The surface that the binder covers on its target, an AcrR family transcriptional regulator from Leucobacter aridicollis, is largely helical and mixes exposed glutamates with nonpolar patches of leucine, alanine and proline. The binder is a nanobody of 120 residues, numbered sequentially rather than by an antibody scheme. All structures and binding changes described here are a computational model's predictions, not experimental observations.

Target sequence: MIIAGTIEFGLHGYAGAQTSAIAVRAGVSQPNVYANFASKRELFLACIGELPLVVEELAPGGQLEEQHALLLFQAVAAVREPALSPELGELLRELRSSLGAARFSDALSGAAAILLR

Starting nanobody: DVQLVESGGGLVQPGGSLRLSCAASGDIKLIRFMGWYRQAPGKQRELVATIFKGGSINYADSVKGRFTISRDNAKNTVYLQMNSLRPEDTAVYYCNALVHLSGRPSGFYWGQGTLVTVSS

Computed backbone of the complex, before any changes:
């Protein structure tokens, strides 16, 4: 479910992703998604909350893979969503600190290139 | 699995104080954030206060200067000190957390809530 959410939110953004599409990708029913996460907001924040662990496992100077770079891009784009405040902004600031400014910027640029293809 | 258990709610007069606690239990690797929301009858759930792993704190404007969130990392517990209570603070107070479990993906958890009633 987290992996399916990461992909769908990365491709479509917070607003554009649908829990029905996440359920299909995860091979579960939509009611099963809601049994584990009460809202799209909660699922999104849980997906973002995995990124710091992904960063901890990177080699020094290593870059985020495409699905995580896309998720990060869409998270930054969604930071002004009232339903995601203040949690998203703080999670993103923590992530930028741990990844470092250069790799954070590289991930955003890489995600933009993917989305423009 | 994770359980969040709130305590400390009750009946108090306007101007009084209460201290809420929320203890997180389970096979927890780390907590990204913990915090408090409240819901008054007929109203939407609203943020009260959140404390993040790095120490940052956010308060709703309506409680700034009156409420203080704090934590005890050794006990995976967050506290809400509520001072100068007003009738409009009457609500069910819910603890929430974003938690990483050992060997599992992140989970978003809510407690069952604790009732705070402020009335003269």
């Amino acid at each position: 479910m987290i992996i399916a959410g990461t992909i769908e939110f990365g491709l479509h953004g917070y607003a554009g992703a649908q829990t029905s599409a996440i359920a299909v990708r995860a091979g579960v029913s939509q009611p099963n998604v809601y049994a584990n996460f009460a809202s799209k907001r909660e699922l999104f924040l849980a997906c973002i909350g995995e990124l710091p662990l992904v960063v901890e496992e990177l080699a020094p100077g290593g870059q985020l893979e495409e699905q995580h770079a896309l998720l990060l891009f869409q998270a930054v784009a969604a930071v002004r969503e009232p339903a995601l405040s203040p949690e998203l902004g703080e999670l993103l600031r923590e992530l930028r600190s741990s990844l470092g400014a250069a790799r954070f910027s590289d991930a955003l640029s890489g995600a933009a290139a993917i989305l423009l293809r | 699995d994770v359980q969040l258990v709130e305590s400390g709610g009750g009946l108090v007069q306007p101007g009084g104080s209460l201290r809420l606690s929320c203890a997180a239990s389970g096979d927890i690797k780390l907590i990204r954030f913990m915090g408090w929301y409240r819901q008054a009858p007929g109203k939407q759930r609203e943020l009260v206060a959140t404390i993040f792993k790095g120490g940052s704190i956010n308060y709703a404007d309506s409680v700034k200067g009156r409420f203080t969130i704090s934590r005890d990392n050794a006990k995976n517990t967050v506290y809400l000190q509520m001072n100068s209570l007003r009738p409009e603070d009457t609500a069910v107070y819910y603890c929430n957390a974003l938690v990483h479990l050992s060997g599992r993906p992140s989970g978003f958890y809510w407690g069952q809530g604790t009732l705070v009633t402020v009335s003269s």

Initially, the binder's CDR1 loop lies against target Pro52, Glu87 and Leu91, and CDR2 runs from target Pro86 to Glu94. CDR3 covers the target stretch from Glu42 to Leu53 and reaches Ile2. The nanobody's framework also takes part, through Tyr37, Leu47 and Trp110. Every replacement below is made in the binder.

## Round 1: positions 32, 52, 56 and 108

With histidine in place of both Arg32 and Phe52, aspartate in place of Ser56 and tyrosine in place of Phe108, the binder is predicted to hold the target far less firmly. No reliable binding arrangement emerges, so only the old contacts can be read. Phe52 lies across target Pro86, Glu87 and Glu90, and Ser56 hydrogen-bonds to that same Glu90. An aspartate there might be repelled, though the four replacements cannot be separated.

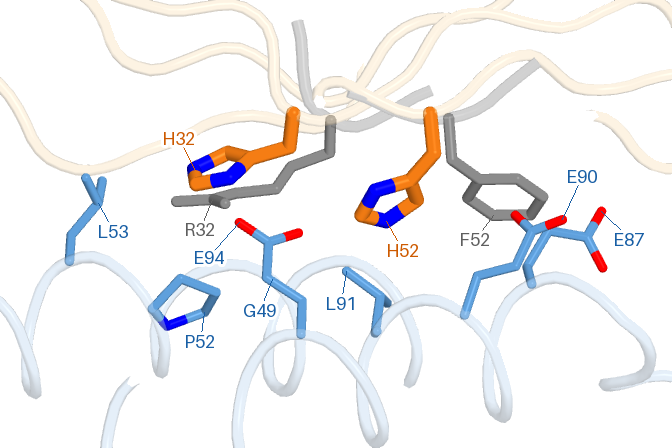
Histidine in place of Arg32 and Phe52 near target Pro52, Glu87, Glu90 and Leu91, with old side chains gray, new ones orange and target residues blue. Dashes in these pictures mark polar contacts in a single prediction; some don't hold up in repeat predictions, and the text doesn't count them.

## Round 2: positions 33 and 54

Proline is tried in place of Phe33, with phenylalanine in place of Gly54; modelled binding drops sharply. The model cannot place this variant with confidence. Proline would remove the ring that rests on target Glu87 and Leu91, while a bulky residue at position 54 could disturb the backbone hydrogen bond to target Glu94.

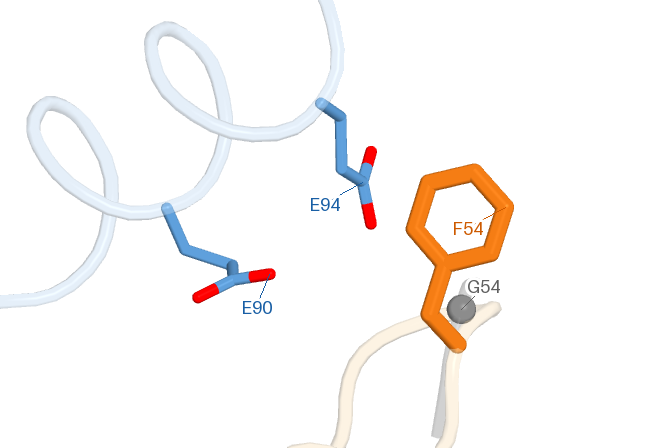
Phenylalanine in place of Gly54, overlaid on the earlier pose beside target Glu90 and Glu94.

## Round 3: position 106

Against the starting design, the variant with threonine in place of Ser106 is predicted to be the stronger binder. Like serine, threonine touches target Ala46 and hydrogen-bonds to target Glu50 through both backbone and side chain. Binder Leu98 also gains contact with target Leu45. The added methyl group may steady CDR3 without sacrificing the hydroxyl. This becomes the best design so far.

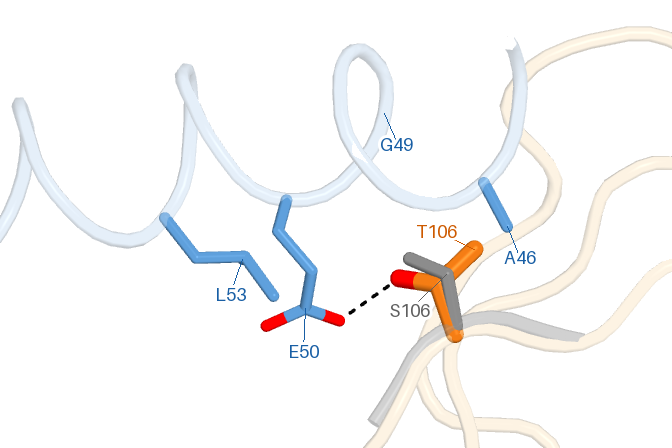
Threonine in place of Ser106, with target Ala46, Gly49, Glu50 and Leu53.

## Round 4: positions 33 and 106

The variant with tryptophan in place of Phe33 and proline in place of Thr106 is expected to bind worse. Tryptophan keeps the old contacts and extends to target Leu45. Proline touches target Ile2 and Glu50 but, lacking both a hydroxyl and a backbone NH, loses the hydrogen bonds to Glu50, a plausible cause of the decline. Elsewhere, binder Arg32 trades a hydrogen bond to the target's Gly49 backbone for a salt bridge with Glu94, and binder Leu98 leaves target Leu45.

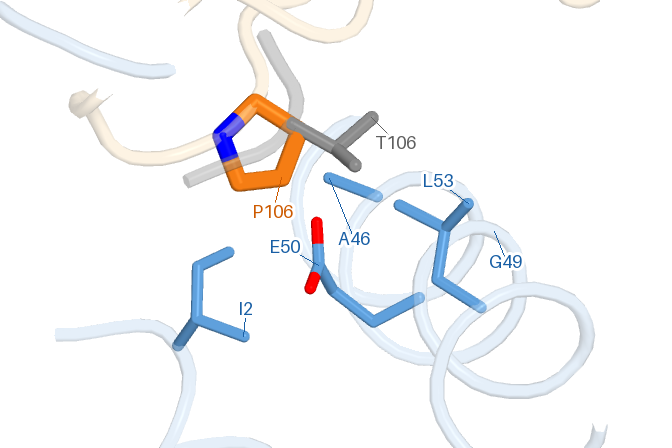
Proline in place of Thr106, with target Ile2, Ala46 and Glu50.

## Round 5: positions 52 and 105

With lysine in place of Phe52 and valine in place of Pro105, the binder's predicted hold is much weaker. Its position on the target becomes uncertain. Lysine might seem suited to target Glu87 and Glu90, but it lacks the flat face that phenylalanine lays against them. Valine may also reshape CDR3 where proline meets target Ile2.

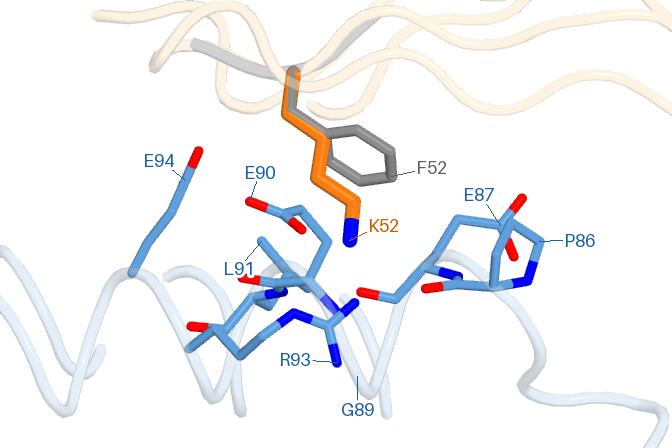
Lysine in place of Phe52, superimposed on the earlier pose near target Pro86, Glu87 and Glu90.

## Round 6: position 100

Arginine is tried in place of His100; binding holds steady in the model. Arginine keeps histidine's contact with target Leu53 and adds a salt bridge to target Glu50. The charge pair may only repay the cost of ordering and desolvating a long side chain. The threonine variant from round 3 remains the best design so far.

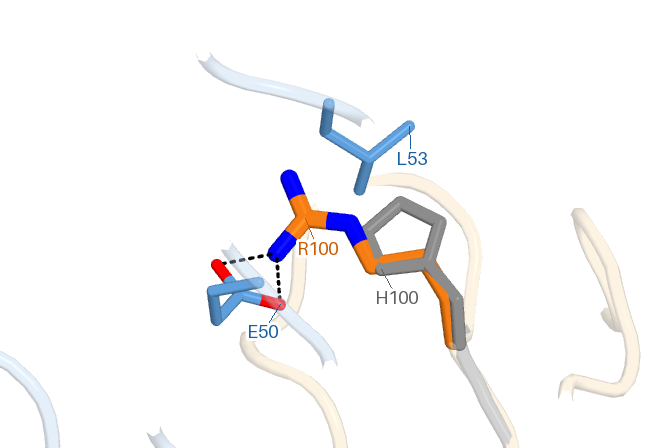
Arginine in place of His100, beside target Glu50 and Leu53.

## Round 7: position 58

Compared with the best design so far, the variant with phenylalanine in place of Asn58 is predicted to be the stronger binder. Both residues rest on target Pro86, whose nonpolar ring plausibly prefers a hydrophobic neighbor to an amide. Binder Thr106 loses its packing against target Glu50 but keeps the hydrogen bonds. Phe58 is carried forward.

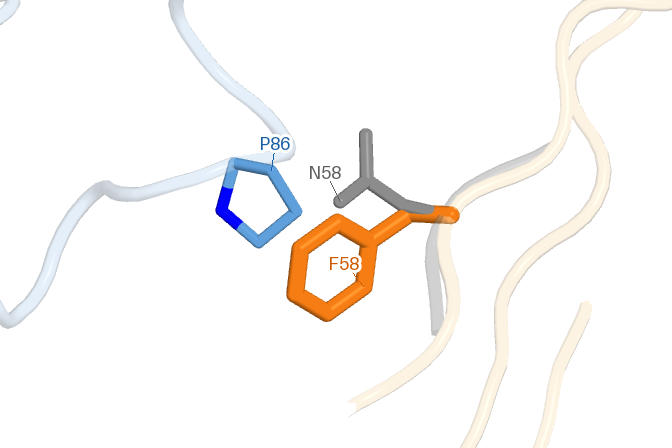
Phenylalanine in place of Asn58, next to target Pro86.

## Round 8: positions 32 and 100

The variant with tyrosine in place of Arg32 and arginine in place of His100 is predicted to bind worse. Tyrosine stays on target Pro52, packs against Gly49 and hydrogen-bonds to its backbone, but lacks the old contact with Leu91. Arg100 pairs with target Glu50 while giving up histidine's contacts with Gly49 and Leu53. The lost packing on the target's leucines may outweigh the gains.

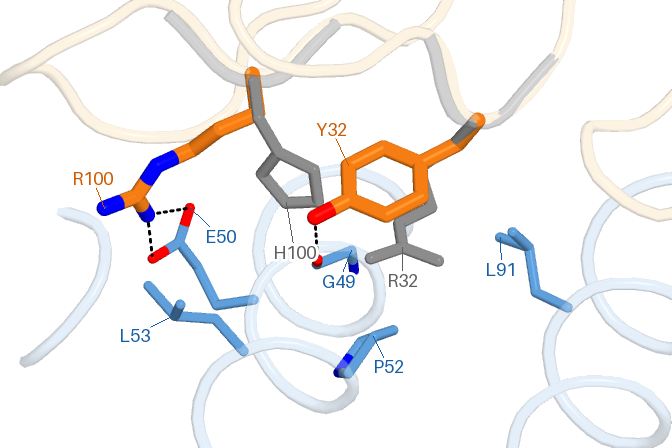
Tyrosine in place of Arg32 and arginine in place of His100, with target Gly49, Glu50, Pro52, Leu53 and Leu91.

## Round 9: positions 52 and 98

With alanine in place of Phe52 and isoleucine in place of Leu98, the binder is expected to hold the target far less firmly. The model settles on no dependable complex. Alanine removes the ring covering target Glu87 and Glu90, and isoleucine, which branches nearer the backbone, may fit poorly where leucine spans target Leu45, Ala46 and Leu91.

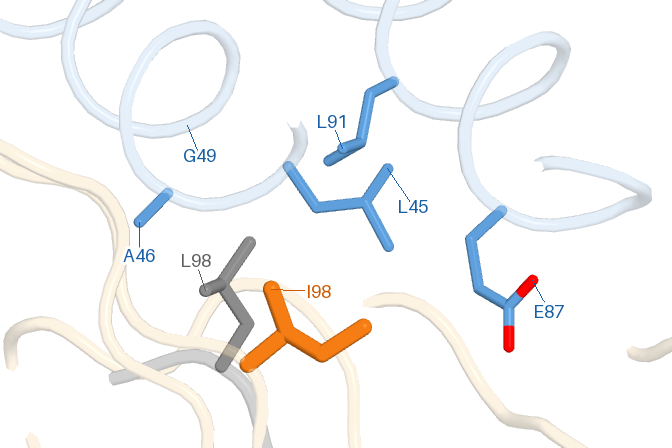
Isoleucine in place of Leu98, laid onto the earlier pose among target Leu45, Ala46 and Leu91.

## Round 10: positions 52, 54, 98 and 108

This round tries leucine in place of Phe52, arginine in place of Gly54, valine in place of Leu98 and tyrosine in place of Phe108; computed binding falls steeply. The new contacts cannot be established. Leucine and valine remain hydrophobic but are smaller than the residues they replace, so shape may matter as much as nonpolar character, although no single replacement is isolated.

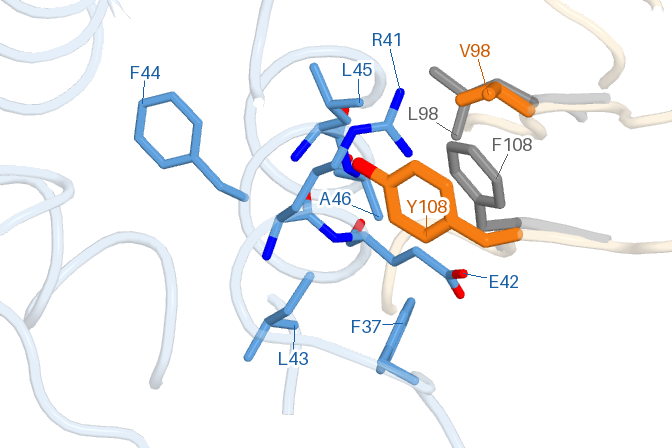
Tyrosine in place of Phe108 and valine in place of Leu98, overlaid on the earlier pose near target Arg41, Glu42, Leu45 and Ala46.

## Round 11: positions 53, 56, 100 and 108

Against the best design so far, a variant with asparagine in place of Lys53, tyrosine in place of Ser56, aspartate in place of His100 and asparagine in place of Phe108 is predicted to be a far weaker binder. It has no trustworthy bound structure. Lys53 only grazes target Glu94, so likelier causes are the acid introduced near target Glu50 and the ring removed from target Glu42 and Leu45.

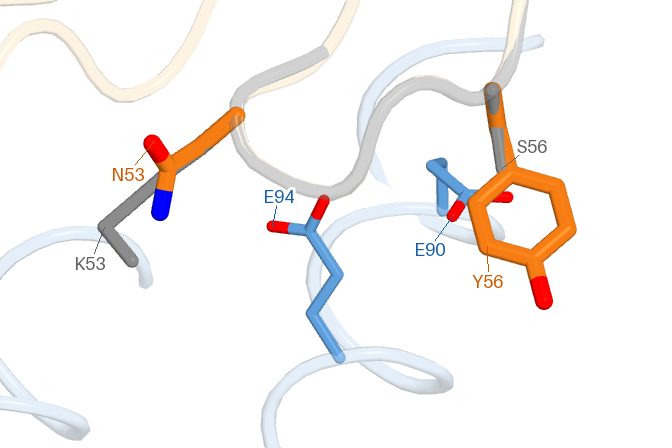
Tyrosine in place of Ser56 and asparagine in place of Lys53, superimposed on the earlier pose by target Glu90 and Glu94.

## Round 12: position 56

The variant with arginine in place of Ser56 is expected to bind about equally well. Serine's hydrogen bond to target Glu90 becomes a salt bridge, and binder Phe108 gains contact with target Phe37. However, the new positive charge lies close to target Arg93, so attraction and repulsion may cancel. Serine stays for the next round.

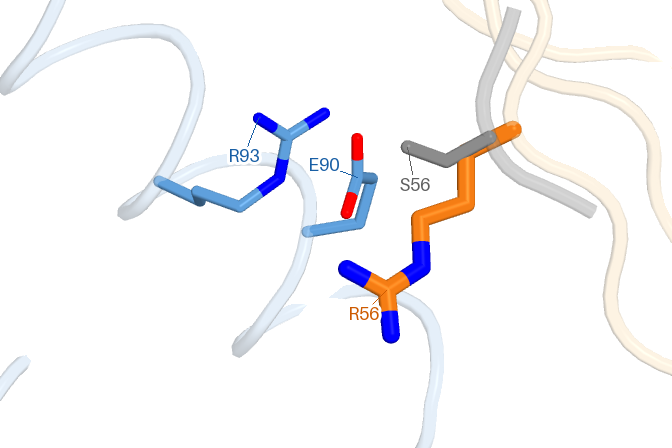
Arginine in place of Ser56, with target Glu90 and Arg93.

## Round 13: positions 33, 58, 105 and 106

With serine in place of Phe33, leucine in place of both Phe58 and Pro105, and alanine in place of Thr106, the modelled hold on the target is far weaker. The binder cannot be positioned reliably. Serine would leave target Leu91 less covered, and alanine has no hydroxyl for target Glu50; either loss could contribute.

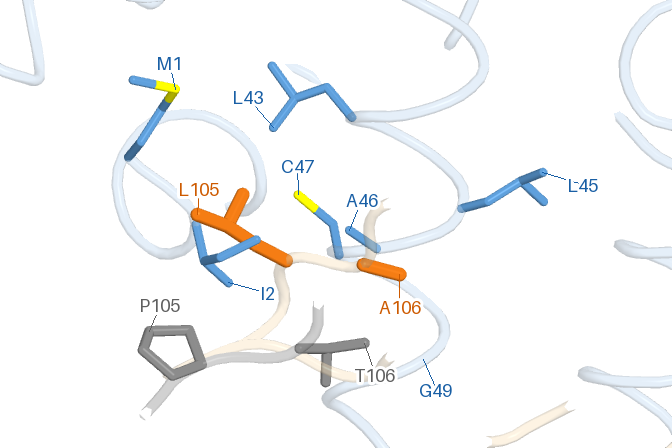
Alanine in place of Thr106 and leucine in place of Pro105, laid onto the earlier pose near target Ile2, Ala46 and Gly49.

## Round 14: positions 52 and 54

Glutamine is tried in place of Phe52, with tyrosine in place of Gly54; predicted binding drops sharply. The arrangement of the complex is again unresolved. CDR2 loses its ring against target Glu87 and Glu90, and the tyrosine may distort the backbone where it meets target Glu94.

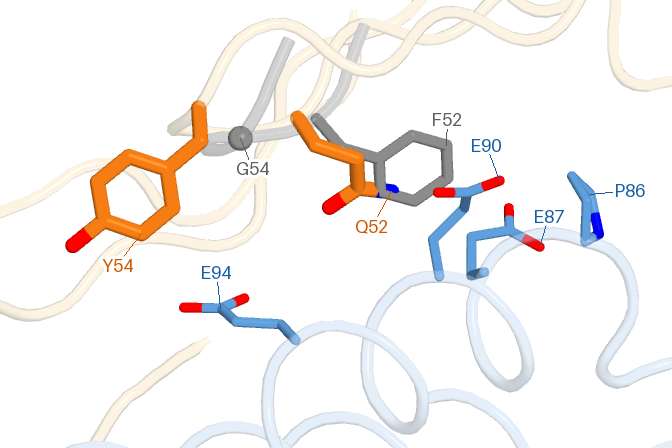
Glutamine in place of Phe52 and tyrosine in place of Gly54, with target Pro86, Glu87, Glu90 and Glu94.

## Round 15: position 32

Relative to the best design so far, the variant with tyrosine in place of Arg32 is predicted to be an equally good binder. Tyrosine engages target Gly49 and Pro52 as in round 8, but here preserves the contact with Leu91. Since this replacement and Arg100 are each neutral alone, albeit on slightly different backgrounds, the decline in round 8 may arise from their combination. Arg32 is retained.

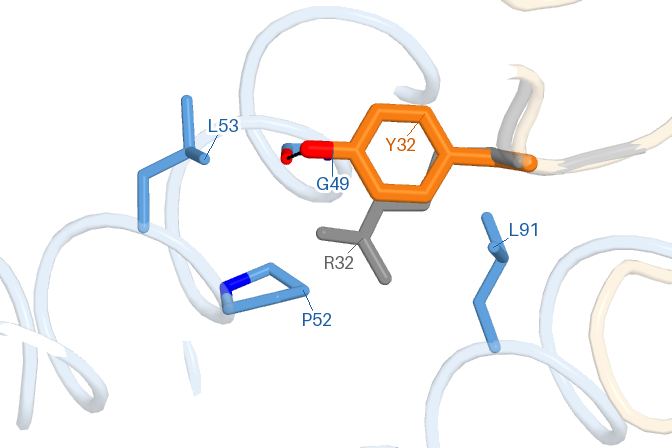
Tyrosine in place of Arg32, with target Gly49, Pro52, Leu53 and Leu91.

## Round 16: positions 56, 58, 100 and 108

The variant with lysine in place of Ser56, alanine in place of Phe58, arginine in place of His100 and tyrosine in place of Phe108 is predicted to bind better. Tyrosine preserves the packing on target Glu42 and Leu45 and adds a hydrogen bond to target Arg41. Arg100 stays on target Leu53, exchanging the hydrogen bond to Gly49 for a salt bridge with Glu50. Lysine lies along target Glu90, near Arg93, without serine's hydrogen bond, and alanine still touches target Pro86.

The new hydroxyl is an appealing explanation, but no variant isolates it, and Tyr108 also occurs in the variants of rounds 1 and 10, both predicted to be much weaker. All four replacements are carried forward.

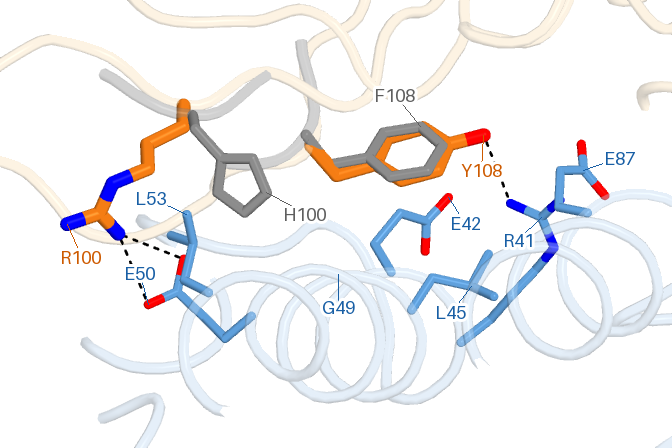
Tyrosine in place of Phe108 and arginine in place of His100, with target Arg41, Glu42, Leu45, Glu50 and Leu53.

## Round 17: positions 100 and 103

With asparagine in place of Arg100 and arginine in place of Gly103, the binder is predicted to hold the target more firmly. Asparagine gives up the salt bridge, keeps contact with target Leu53 and hydrogen-bonds to the target's Gly49 backbone, while binder Arg32 loses its own bond there. Position 103 makes no lasting contact before or after, though arginine could stiffen the loop or complement the acidic surface from a distance. The contacts do not show which replacement is responsible, and both enter the best design so far.

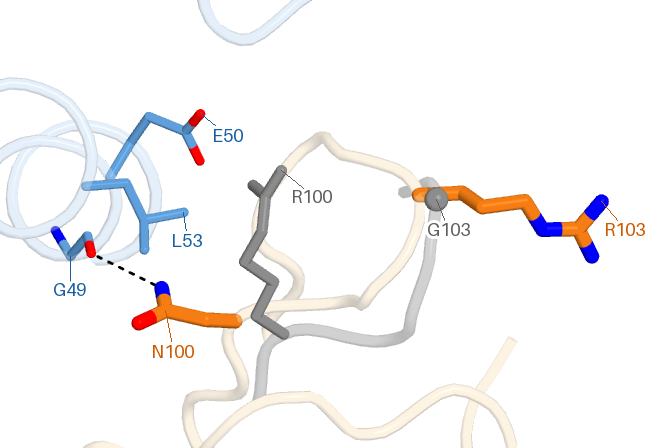
Asparagine in place of Arg100 and arginine in place of Gly103, with target Gly49, Glu50 and Leu53.

## Round 18: positions 52, 56, 106 and 107

This round tries arginine in place of both Phe52 and Thr106, glutamate in place of Lys56 and valine in place of Gly107; modelled binding falls steeply. No credible bound structure results. Besides removing the ring at position 52, the replacements set an acid beside target Glu90 and introduce a long side chain where threonine fits closely against target Ala46, Gly49 and Glu50.

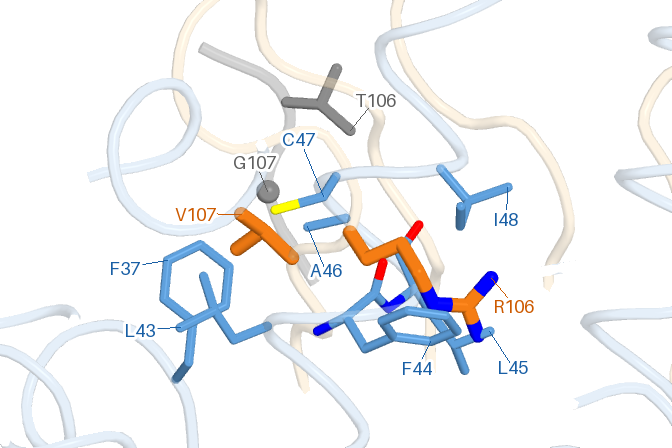
Arginine in place of Thr106 and valine in place of Gly107, overlaid on the earlier pose near target Phe37, Leu45 and Ala46.

## Round 19: positions 105 and 106

Against the best design so far, the variant with tyrosine in place of Pro105 and leucine in place of Thr106 is expected to be a much weaker binder. Tyrosine loses proline's contact with target Ile2. Leucine still touches target Gly49 and Glu50, but the hydrogen bonds to Glu50 disappear. The disturbance appears to spread along CDR3: binder Leu98 leaves target Leu45 and Leu91, and binder Asn100 loses its bond to target Gly49. A new salt bridge from binder Arg104 to target Glu57 evidently does not compensate.

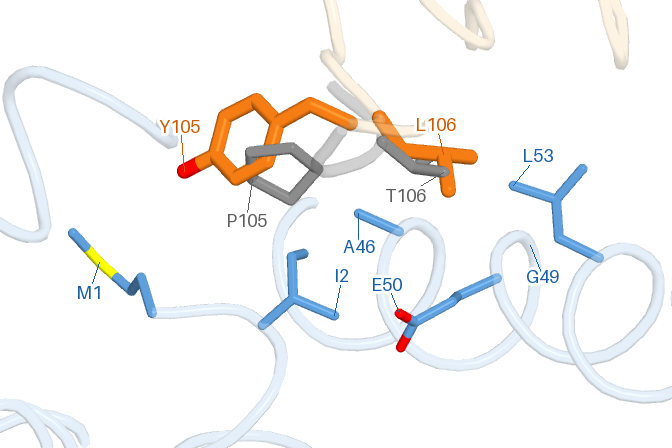
Leucine in place of Thr106 and tyrosine in place of Pro105, with target Ile2, Ala46, Gly49 and Glu50.

## What the predictions favor

The best design overall comes from round 17. It differs from the start by Lys56, Ala58, Asn100, Arg103, Thr106 and Tyr108, has a confidently modelled interface, and is predicted to bind far better.

Final nanobody: DVQLVESGGGLVQPGGSLRLSCAASGDIKLIRFMGWYRQAPGKQRELVATIFKGGKIAYADSVKGRFTISRDNAKNTVYLQMNSLRPEDTAVYYCNALVNLSRRPTGYYWGQGTLVTVSS

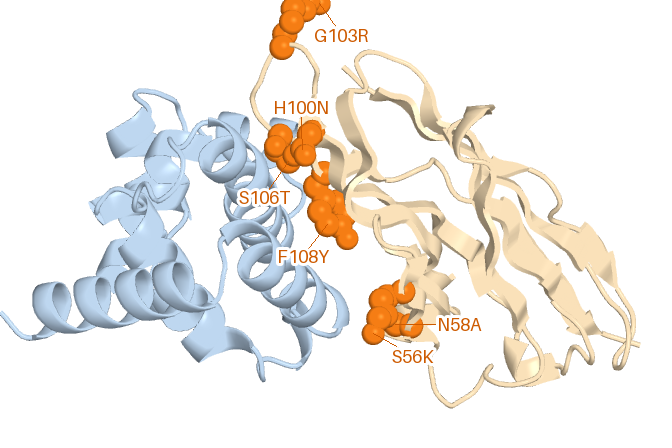
The final complex, with the target pale blue, the binder pale orange and side chains that differ from the start as orange spheres.

The predictions favor a binder that covers the target's nonpolar patches and meets its polar groups with well-placed hydrogen bonds. The clearest preference is at binder position 106, where a small hydroxyl-bearing residue, threonine over serine, engages target Glu50. Position 58 appears to suit a nonpolar side chain, large or small, against target Pro86. The best design also has a compact polar residue at position 100 for the target's Gly49 backbone, and tyrosine at position 108 for target Arg41, Glu42 and Leu45, though neither is tested alone. Its framework retains Tyr37, hydrogen-bonded to target Arg41 and Glu87, Trp110, bonded to target Glu42, and Leu47 on target Pro86.

The binder residues best left in place are Phe33 on target Glu87 and Leu91, Phe52 on Glu87 and Glu90, Gly54 near Glu94, Leu98 on Leu45, Ala46 and Leu91, and Pro105 on Ile2. Every variant altering them has weaker predicted binding, though always with other replacements present. Positions 32 and 56 are more tolerant. The predictions likewise discourage removing the hydroxyl at position 106 and, more tentatively, placing acids at positions 56 or 100, near the target's glutamates. Positive charge at those two positions is accommodated, but a new salt bridge alone brings no predicted gain.